Biochemist: The target is a TauD/TfdA-like domain-containing protein from Gammaproteobacteria: MLFSAYTEESLSGIGHVVQDIEQVNKYTDGLRERISGLFKSAESRFGVSFSVPSGSYFQIEGPFGLVRANLVYANEGNGTFGRVVLRKHTLDEQGREAWPEIWAFRILKDGDILMGDNGPRLHNSGNTPDEHRNVATQPLVESIVLSAMKPR

The starting binder is a nanobody: QVQLVESGGGLVQAGGSLRLSCAASGRTSDLFSIGWFRQAQGKEREFVATIRLLLDLTYYTNSVKGRFTISRDDATNTVYLQMNSLKPEDTAIYYCAAPKEYTYDPFMRPDEVDYWGQGTQVTVSS

In silico complex, binder last:
Amino acid sequence: MLFSAYTEESLSGIGHVVQDIEQVNKYTDGLRERISGLFKSAESRFGVSFSVPSGSYFQIEGPFGLVRANLVYANEGNGTFGRVVLRKHTLDEQGREAWPEIWAFRILKDGDILMGDNGPRLHNSGNTPDEHRNVATQPLVESIVLSAMKPR
Amino acid sequence: QVQLVESGGGLVQAGGSLRLSCAASGRTSDLFSIGWFRQAQGKEREFVATIRLLLDLTYYTNSVKGRFTISRDDATNTVYLQMNSLKPEDTAIYYCAAPKEYTYDPFMRPDEVDYWGQGTQVTVSS
Repeated sequence: MLFSAYTEESLSGIGHVVQDIEQVNKYTDGLRERISGLFKSAESRFGVSFSVPSGSYFQIEGPFGLVRANLVYANEGNGTFGRVVLRKHTLDEQGREAWPEIWAFRILKDGDILMGDNGPRLHNSGNTPDEHRNVATQPLVESIVLSAMKPR
Repeated sequence: QVQLVESGGGLVQAGGSLRLSCAASGRTSDLFSIGWFRQAQGKEREFVATIRLLLDLTYYTNSVKGRFTISRDDATNTVYLQMNSLKPEDTAIYYCAAPKEYTYDPFMRPDEVDYWGQGTQVTVSS
């Protein structure tokens, strides 16, 4: 596989990587706690469990199987963001464990959530109470479950 | 098409309780949420509560939080609104509502609703 050189435009966005990671990290624990709360509220009805294994952002297990989320940092021209990648445990044709990517979402440095890699941007910026609080968390949980239930 | 039919409204004293029912029929498998609005005399319809059907996730307007509970029964395609600790300001016509299209916000706006019930009157006396 041959790799191309990066454009000057692509490289000009890297100057703030450390600061951008620090900004994203302000929101990661709170978001995970809110996601956890919604899965726990559904636990007895759906038989879903939520946990945080070492090295993962979170994990869920339910009638759809086992799904693990990992947070990585990535960069595009707009700066650095957190990307949460969802992978589902399965077996390949040789009976070996496989973890194909089933979905992803992004945590932006202002706390907003990008649904998928290029979908709508939803407000999720904090602990301020109002009736729009946690706008992204319910559709995130719904998207995670639907991704886990899609046939493969 | 989806049809929504409310029942359970009536007159109750302040501090009392009522349970509203919304029976859904038709192509109900296309719905992603069902909710309740209310309209007091001389006012706009306002959002009360919603239940999102994939995981039964609920959301409430602040004025009813802790007093009202939305729930559903899959077997009968019925959504309930349990209203406790009722106040005179809860007096309104209550409407069952559902959008046709998925929305990201946990609440509904009236302009997003495609299916409305006929409404049921709730009157709370002091």

Where do they meet?

Structural biologist: Numbering each chain sequentially, the binder's CDR2 loop lies against target helices bearing hydrophobic Leu38, Ala42, Phe46 and Val145, alongside charged Arg45 and Glu142. CDR3 reaches target Val135, Pro139 and nearby strands. All structures and outcomes here are computed predictions, not measurements.

Biochemist: What happens with D30S+D56G+Y102F+E112D?

Structural biologist: Binder Asp56 forms a salt bridge with target Arg45, and Tyr102 touches target Pro139 and hydrogen-bonds to Glu142; the other two lack steady contacts. The variant comes out behind the start, our baseline, with no reliable placement. Losing those polar bonds may be responsible.

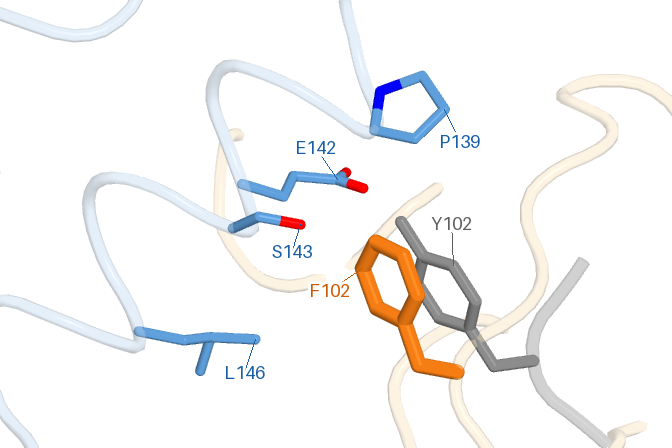
Y102F near target Pro139 and Glu142, with the old side chain gray, the new orange and target residues blue. Dashes in these pictures mark polar contacts in a single prediction; a bond that most other predictions lack is treated as absent in the text.

Biochemist: And L55V alone?

Structural biologist: Leu55 in CDR2 rests against target Ala42, Phe46 and Val145. Valine falls far behind in the prediction, leaving the pose uncertain. It is probably too short to fill this hydrophobic patch.

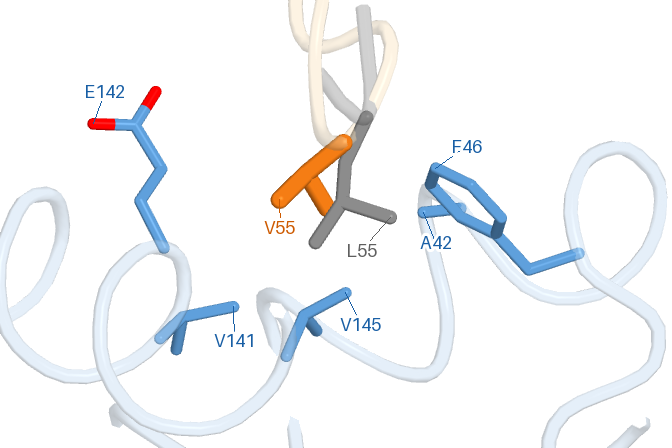
L55V beside target Ala42, Phe46 and Val145.

Biochemist: What about L54V+L55N+L57F+Y104V?

Structural biologist: These CDR2 leucines cover the target helices from Leu38 across to Leu146, while CDR3's Tyr104 lies on target Met115, Pro120, Leu122 and Pro139. This comes out far behind, without a dependable pose. Smaller or polar replacements plausibly strip away packing, but no substitution can be singled out.

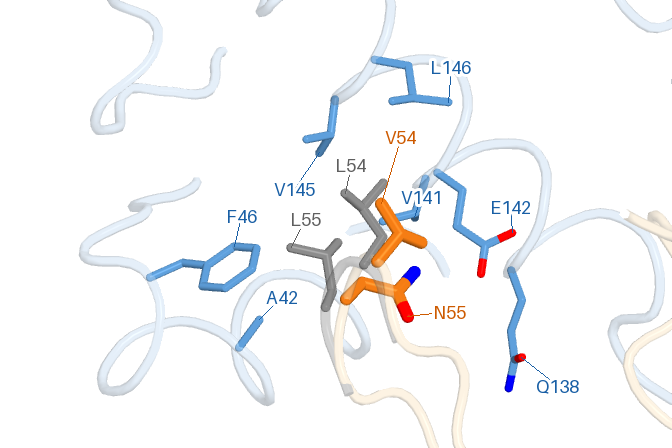
L55N and L54V overlaid on the earlier pose, near target Phe46, Val145 and Leu146.

Biochemist: How does L57F+Y102L fare?

Structural biologist: Binder Leu57 touches target Leu38 and Gln138, and Tyr102 bonds to target Glu142. The pair comes out ahead and becomes the baseline. Phe57 additionally reaches target Val141 and Glu142, while Leu102 has no steady partner. The binder's backbone gains a hydrogen bond from Leu54 to target Arg45 and loses one from Thr58 to target Gln138. The ring's broader coverage may explain the gain, though either substitution could contribute.

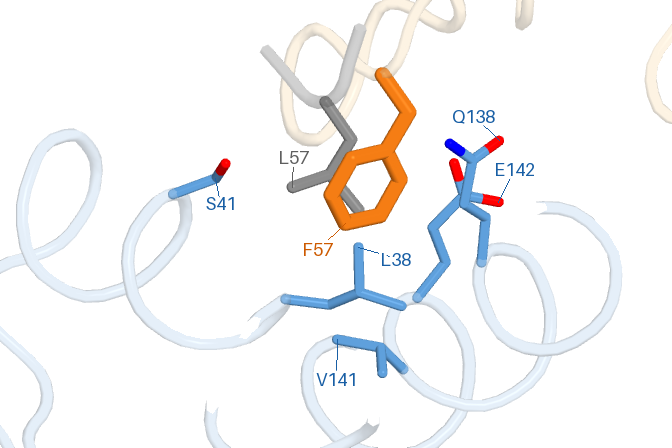
L57F among target Leu38, Gln138, Val141 and Glu142.

Biochemist: What does P106F do?

Structural biologist: Pro106 in CDR3 sits on target Val135. The prediction is level, so the baseline stays. Phenylalanine adds target Ala136 and binder Thr58 regains its bond, but Tyr104 leaves target Pro139, perhaps cancelling the benefit.

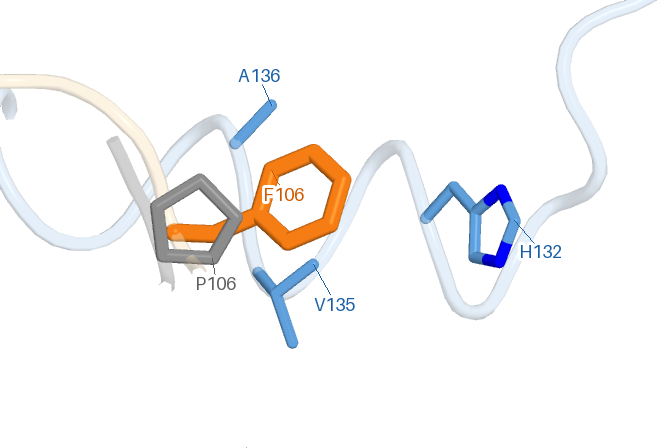
P106F near target His132, Val135 and Ala136.

Biochemist: And L54H+F57T+Y59T+Y104L?

Structural biologist: Binder Leu54 touches target Phe46, Glu142 and Leu146, Phe57 covers the Leu38 patch, Tyr59 meets target Val135, and Tyr104 the strands. The variant lands far behind and cannot be placed confidently. Removing three aromatic rings likely sacrifices too much packing.

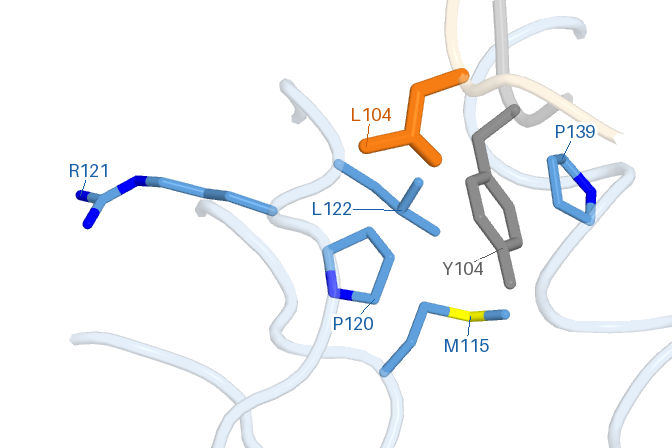
Y104L overlaid on the earlier pose, near target Met115, Pro120 and Leu122.

Biochemist: What about T28V?

Structural biologist: Thr28 in CDR1 has no lasting target contact. The result is a tie, and threonine stays. Valine finds no partner either, presumably being too distant.

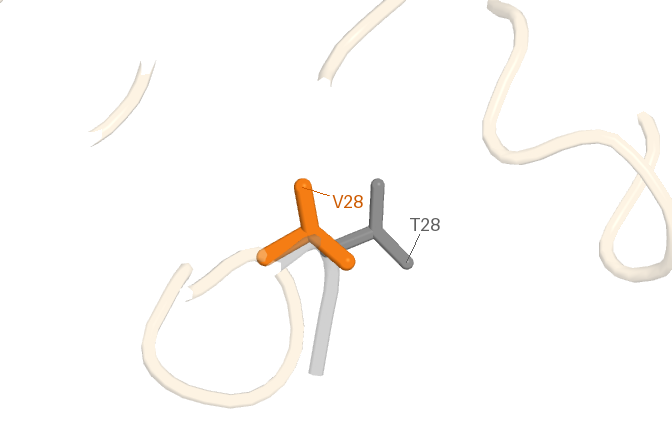
T28V, with no target residue close enough to draw.

Biochemist: How about F57I?

Structural biologist: Binder Phe57 spans target Leu38, Gln138, Val141 and Glu142. Isoleucine comes out far behind, with no trustworthy pose. Since leucine is accommodated in the starting design, shape seems to matter: branching next to the backbone may fit poorly.

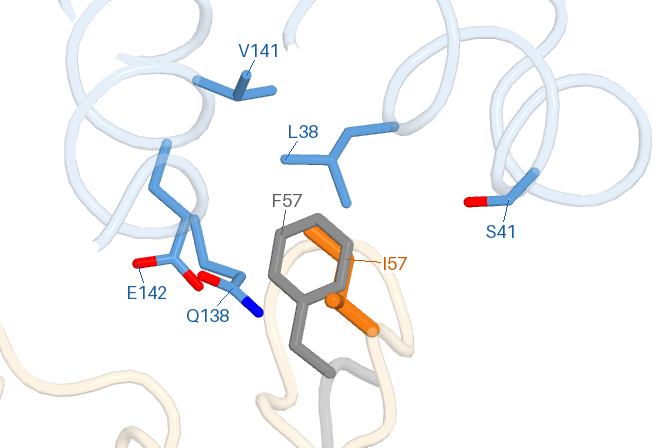
F57I beside target Leu38, Gln138 and Val141.

Biochemist: And S29D+Y59Q+P106F+F107P?

Structural biologist: Binder Tyr59 and Pro106 both touch target Val135; Ser29 and Phe107 have no steady partners. This comes out ahead and is the new baseline. Gln59 and Phe106 keep that contact, respectively adding a hydrogen bond to target Gln138 and packing against His132. Binder Thr58 recovers its bond and Tyr104 regains target Leu122, while Asp29 and Pro107 stay unengaged. P106F alone makes little difference, so the bonds to Gln138 are a plausible but unisolated cause.

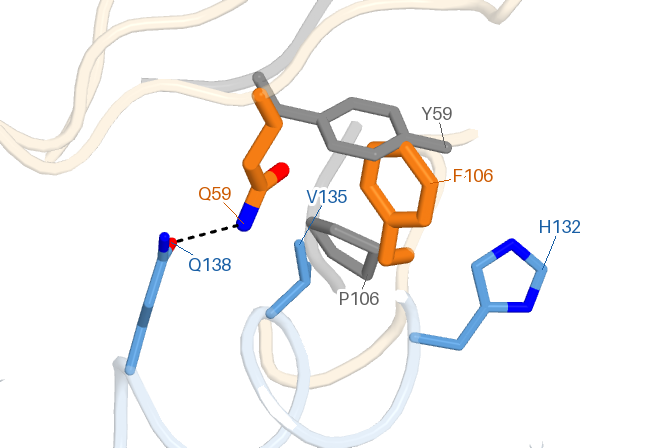
Y59Q and P106F with target His132, Val135 and Gln138.

Biochemist: What comes of F57M+Q59V?

Structural biologist: Both binder residues contact target Gln138, Phe57 by packing and Gln59 by hydrogen bonding. The variant falls behind. Met57 misses target Val141, and Val59 keeps target Val135 but cannot make the bond. Either loss could account for it.

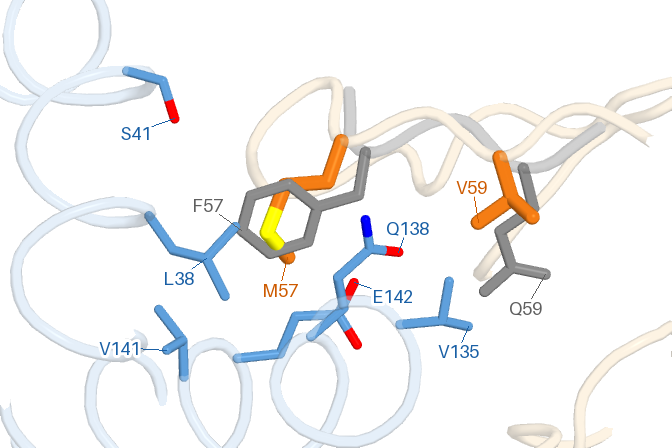
F57M and Q59V near target Val135, Gln138 and Val141.

Biochemist: And R52K+L54Y+F57R+F106L?

Structural biologist: Arg52 in CDR2 forms a salt bridge with target Glu142, while binder Leu54, Phe57 and Phe106 lie along the helices. The prediction puts this far behind, with no settled pose. Crowding at 54 or buried charge at 57 could contribute.

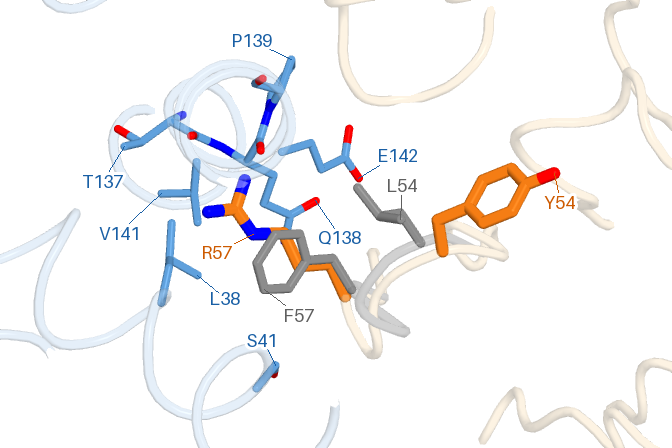
L54Y and F57R overlaid on the earlier pose, near target Leu38, Gln138 and Glu142.

Biochemist: What does T28V do on this baseline?

Structural biologist: Binder Thr28 still lies outside the interface. The variant comes out even and is not kept; valine again makes no steady contact.

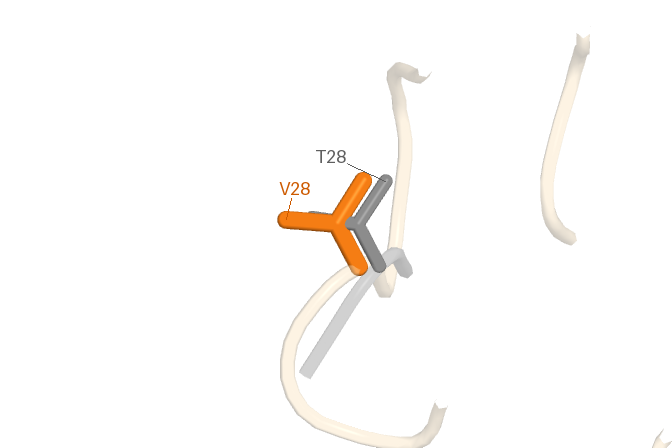
T28V, with no target residue within drawing range.

Biochemist: How about L54F+L55Y+D56S+F106N?

Structural biologist: Both binder leucines touch target Phe46, Asp56 pairs with target Arg45, and Phe106 meets target His132 and Val135. This trails far behind, its placement unresolved. The rings may overfill the leucines' space, while serine gives up the salt bridge and asparagine offers less hydrophobic surface.

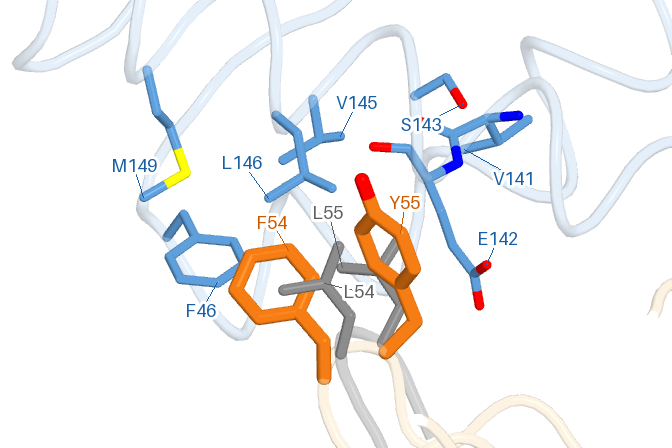
L55Y and L54F overlaid on the earlier pose, near target Phe46, Val145 and Leu146.

Biochemist: And D111E?

Structural biologist: Asp111 in CDR3 has no regular target partner. The prediction is about the same, so aspartate remains. Glutamate adds no contact, and binder Tyr104 loses target Leu122 at no evident cost.

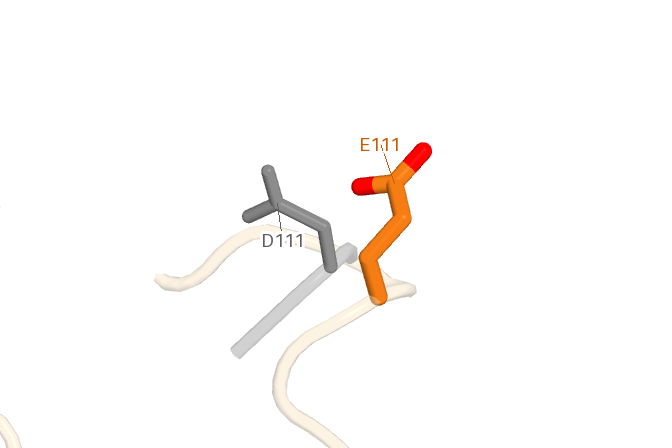
D111E, with no target residue near enough to show.

Biochemist: What about its neighbour, E112D?

Structural biologist: Binder Glu112 also lacks steady contacts. This finishes level and is not carried forward. Aspartate stays unengaged; elsewhere, binder Leu53 gains a backbone hydrogen bond to target Arg45 while Tyr104 loses target Leu122, possibly an even trade.

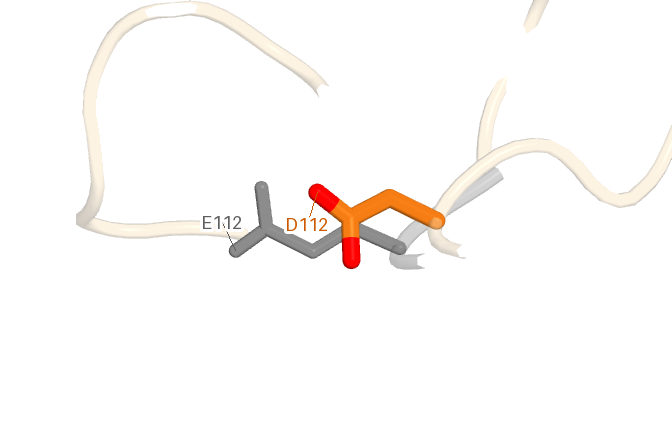
E112D, with no target residue close enough to appear.

Biochemist: And F57R by itself?

Structural biologist: The binder's ring covers target Leu38 and Val141, beside Glu142. Arginine comes out far behind, with no reliable pose. Despite the nearby acid, a charge probably suits this hydrophobic patch poorly.

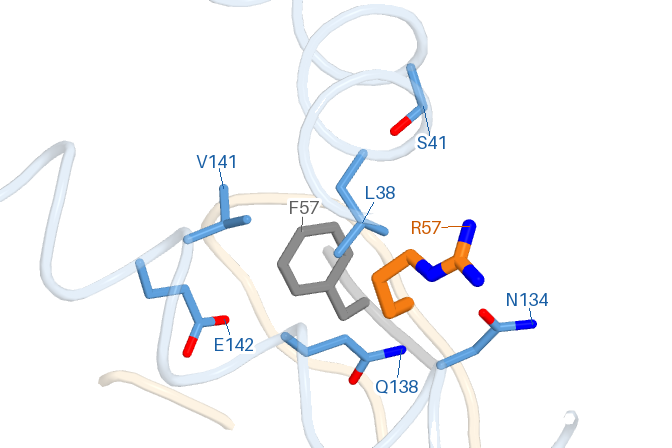
F57R near target Leu38, Val141 and Glu142.

Biochemist: What happens with P99G?

Structural biologist: Pro99 in CDR3 makes no steady target contact. Glycine comes out far ahead in the prediction and joins the baseline. It makes none either, but CDR1's Phe32 now touches target Glu142, and binder Leu55 reaches target Val141 and Val145. Freeing the backbone from proline's ring may let the loops settle closer, though the contacts cannot establish that.

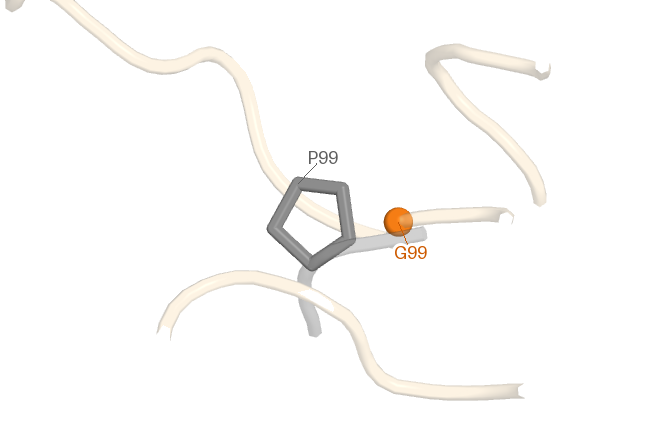
P99G, with no target residue near enough to draw.

Biochemist: And F32H+L55M?

Structural biologist: Binder Phe32 touches target Glu142, while Leu55 fills the Phe46 patch and makes a backbone hydrogen bond to target Ser41. The variant ties, leaving the baseline unchanged. His32 only grazes Glu142. Met55 keeps most of the patch, exchanging target Ser41 for Phe39, and binder Phe106 loses target His132. Methionine apparently has the reach that valine lacks.

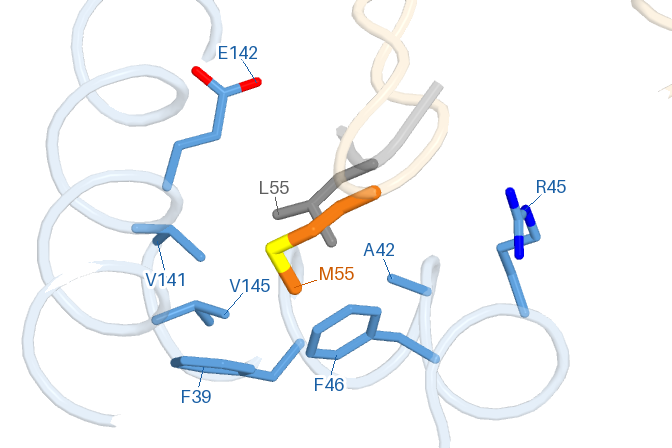
L55M among target Phe39, Ala42, Phe46 and Val145.

Biochemist: Which design is best overall?

Structural biologist: S29D+L57F+Y59Q+P99G+Y102L+P106F+F107P, far ahead of the start and with a confidently predicted interface: QVQLVESGGGLVQAGGSLRLSCAASGRTDDLFSIGWFRQAQGKEREFVATIRLLLDFTQYTNSVKGRFTISRDDATNTVYLQMNSLKPEDTAIYYCAAGKELTYDFPMRPDEVDYWGQGTQVTVSS

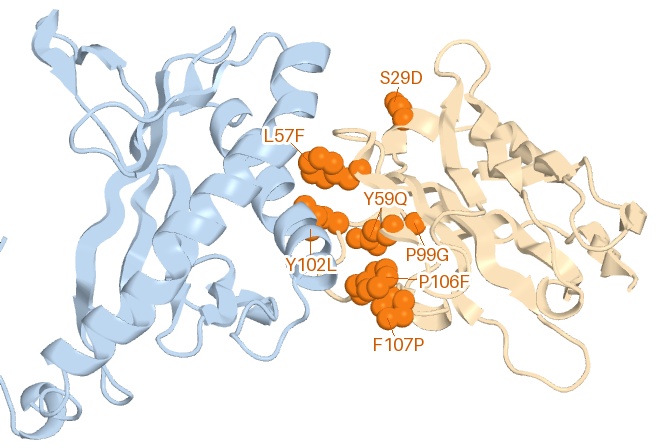
The final complex, target pale blue and binder pale orange, with side chains that differ from the start as orange spheres.

Biochemist: So what does this target want from a binder?

Structural biologist: The predictions favor a hydrophobic CDR2 against the helices: leucine at 54, leucine or perhaps methionine at 55, and phenylalanine at 57. Around that core, binder Arg52 and Asp56 pair with target Glu142 and Arg45, while binder Gln59 and the Thr58 backbone hydrogen-bond to target Gln138. In CDR3, they favor flexible glycine at 99, with Tyr104 on the target strands and Phe106 on target His132 and Val135, although neither ring has an isolated benefit.

They disfavor valine at 55 and isoleucine or arginine at 57. Combinations putting polar or aromatic residues at 54 and 55 also fare poorly, while conservative substitutions at 28, 111 and 112 offer no predicted gain.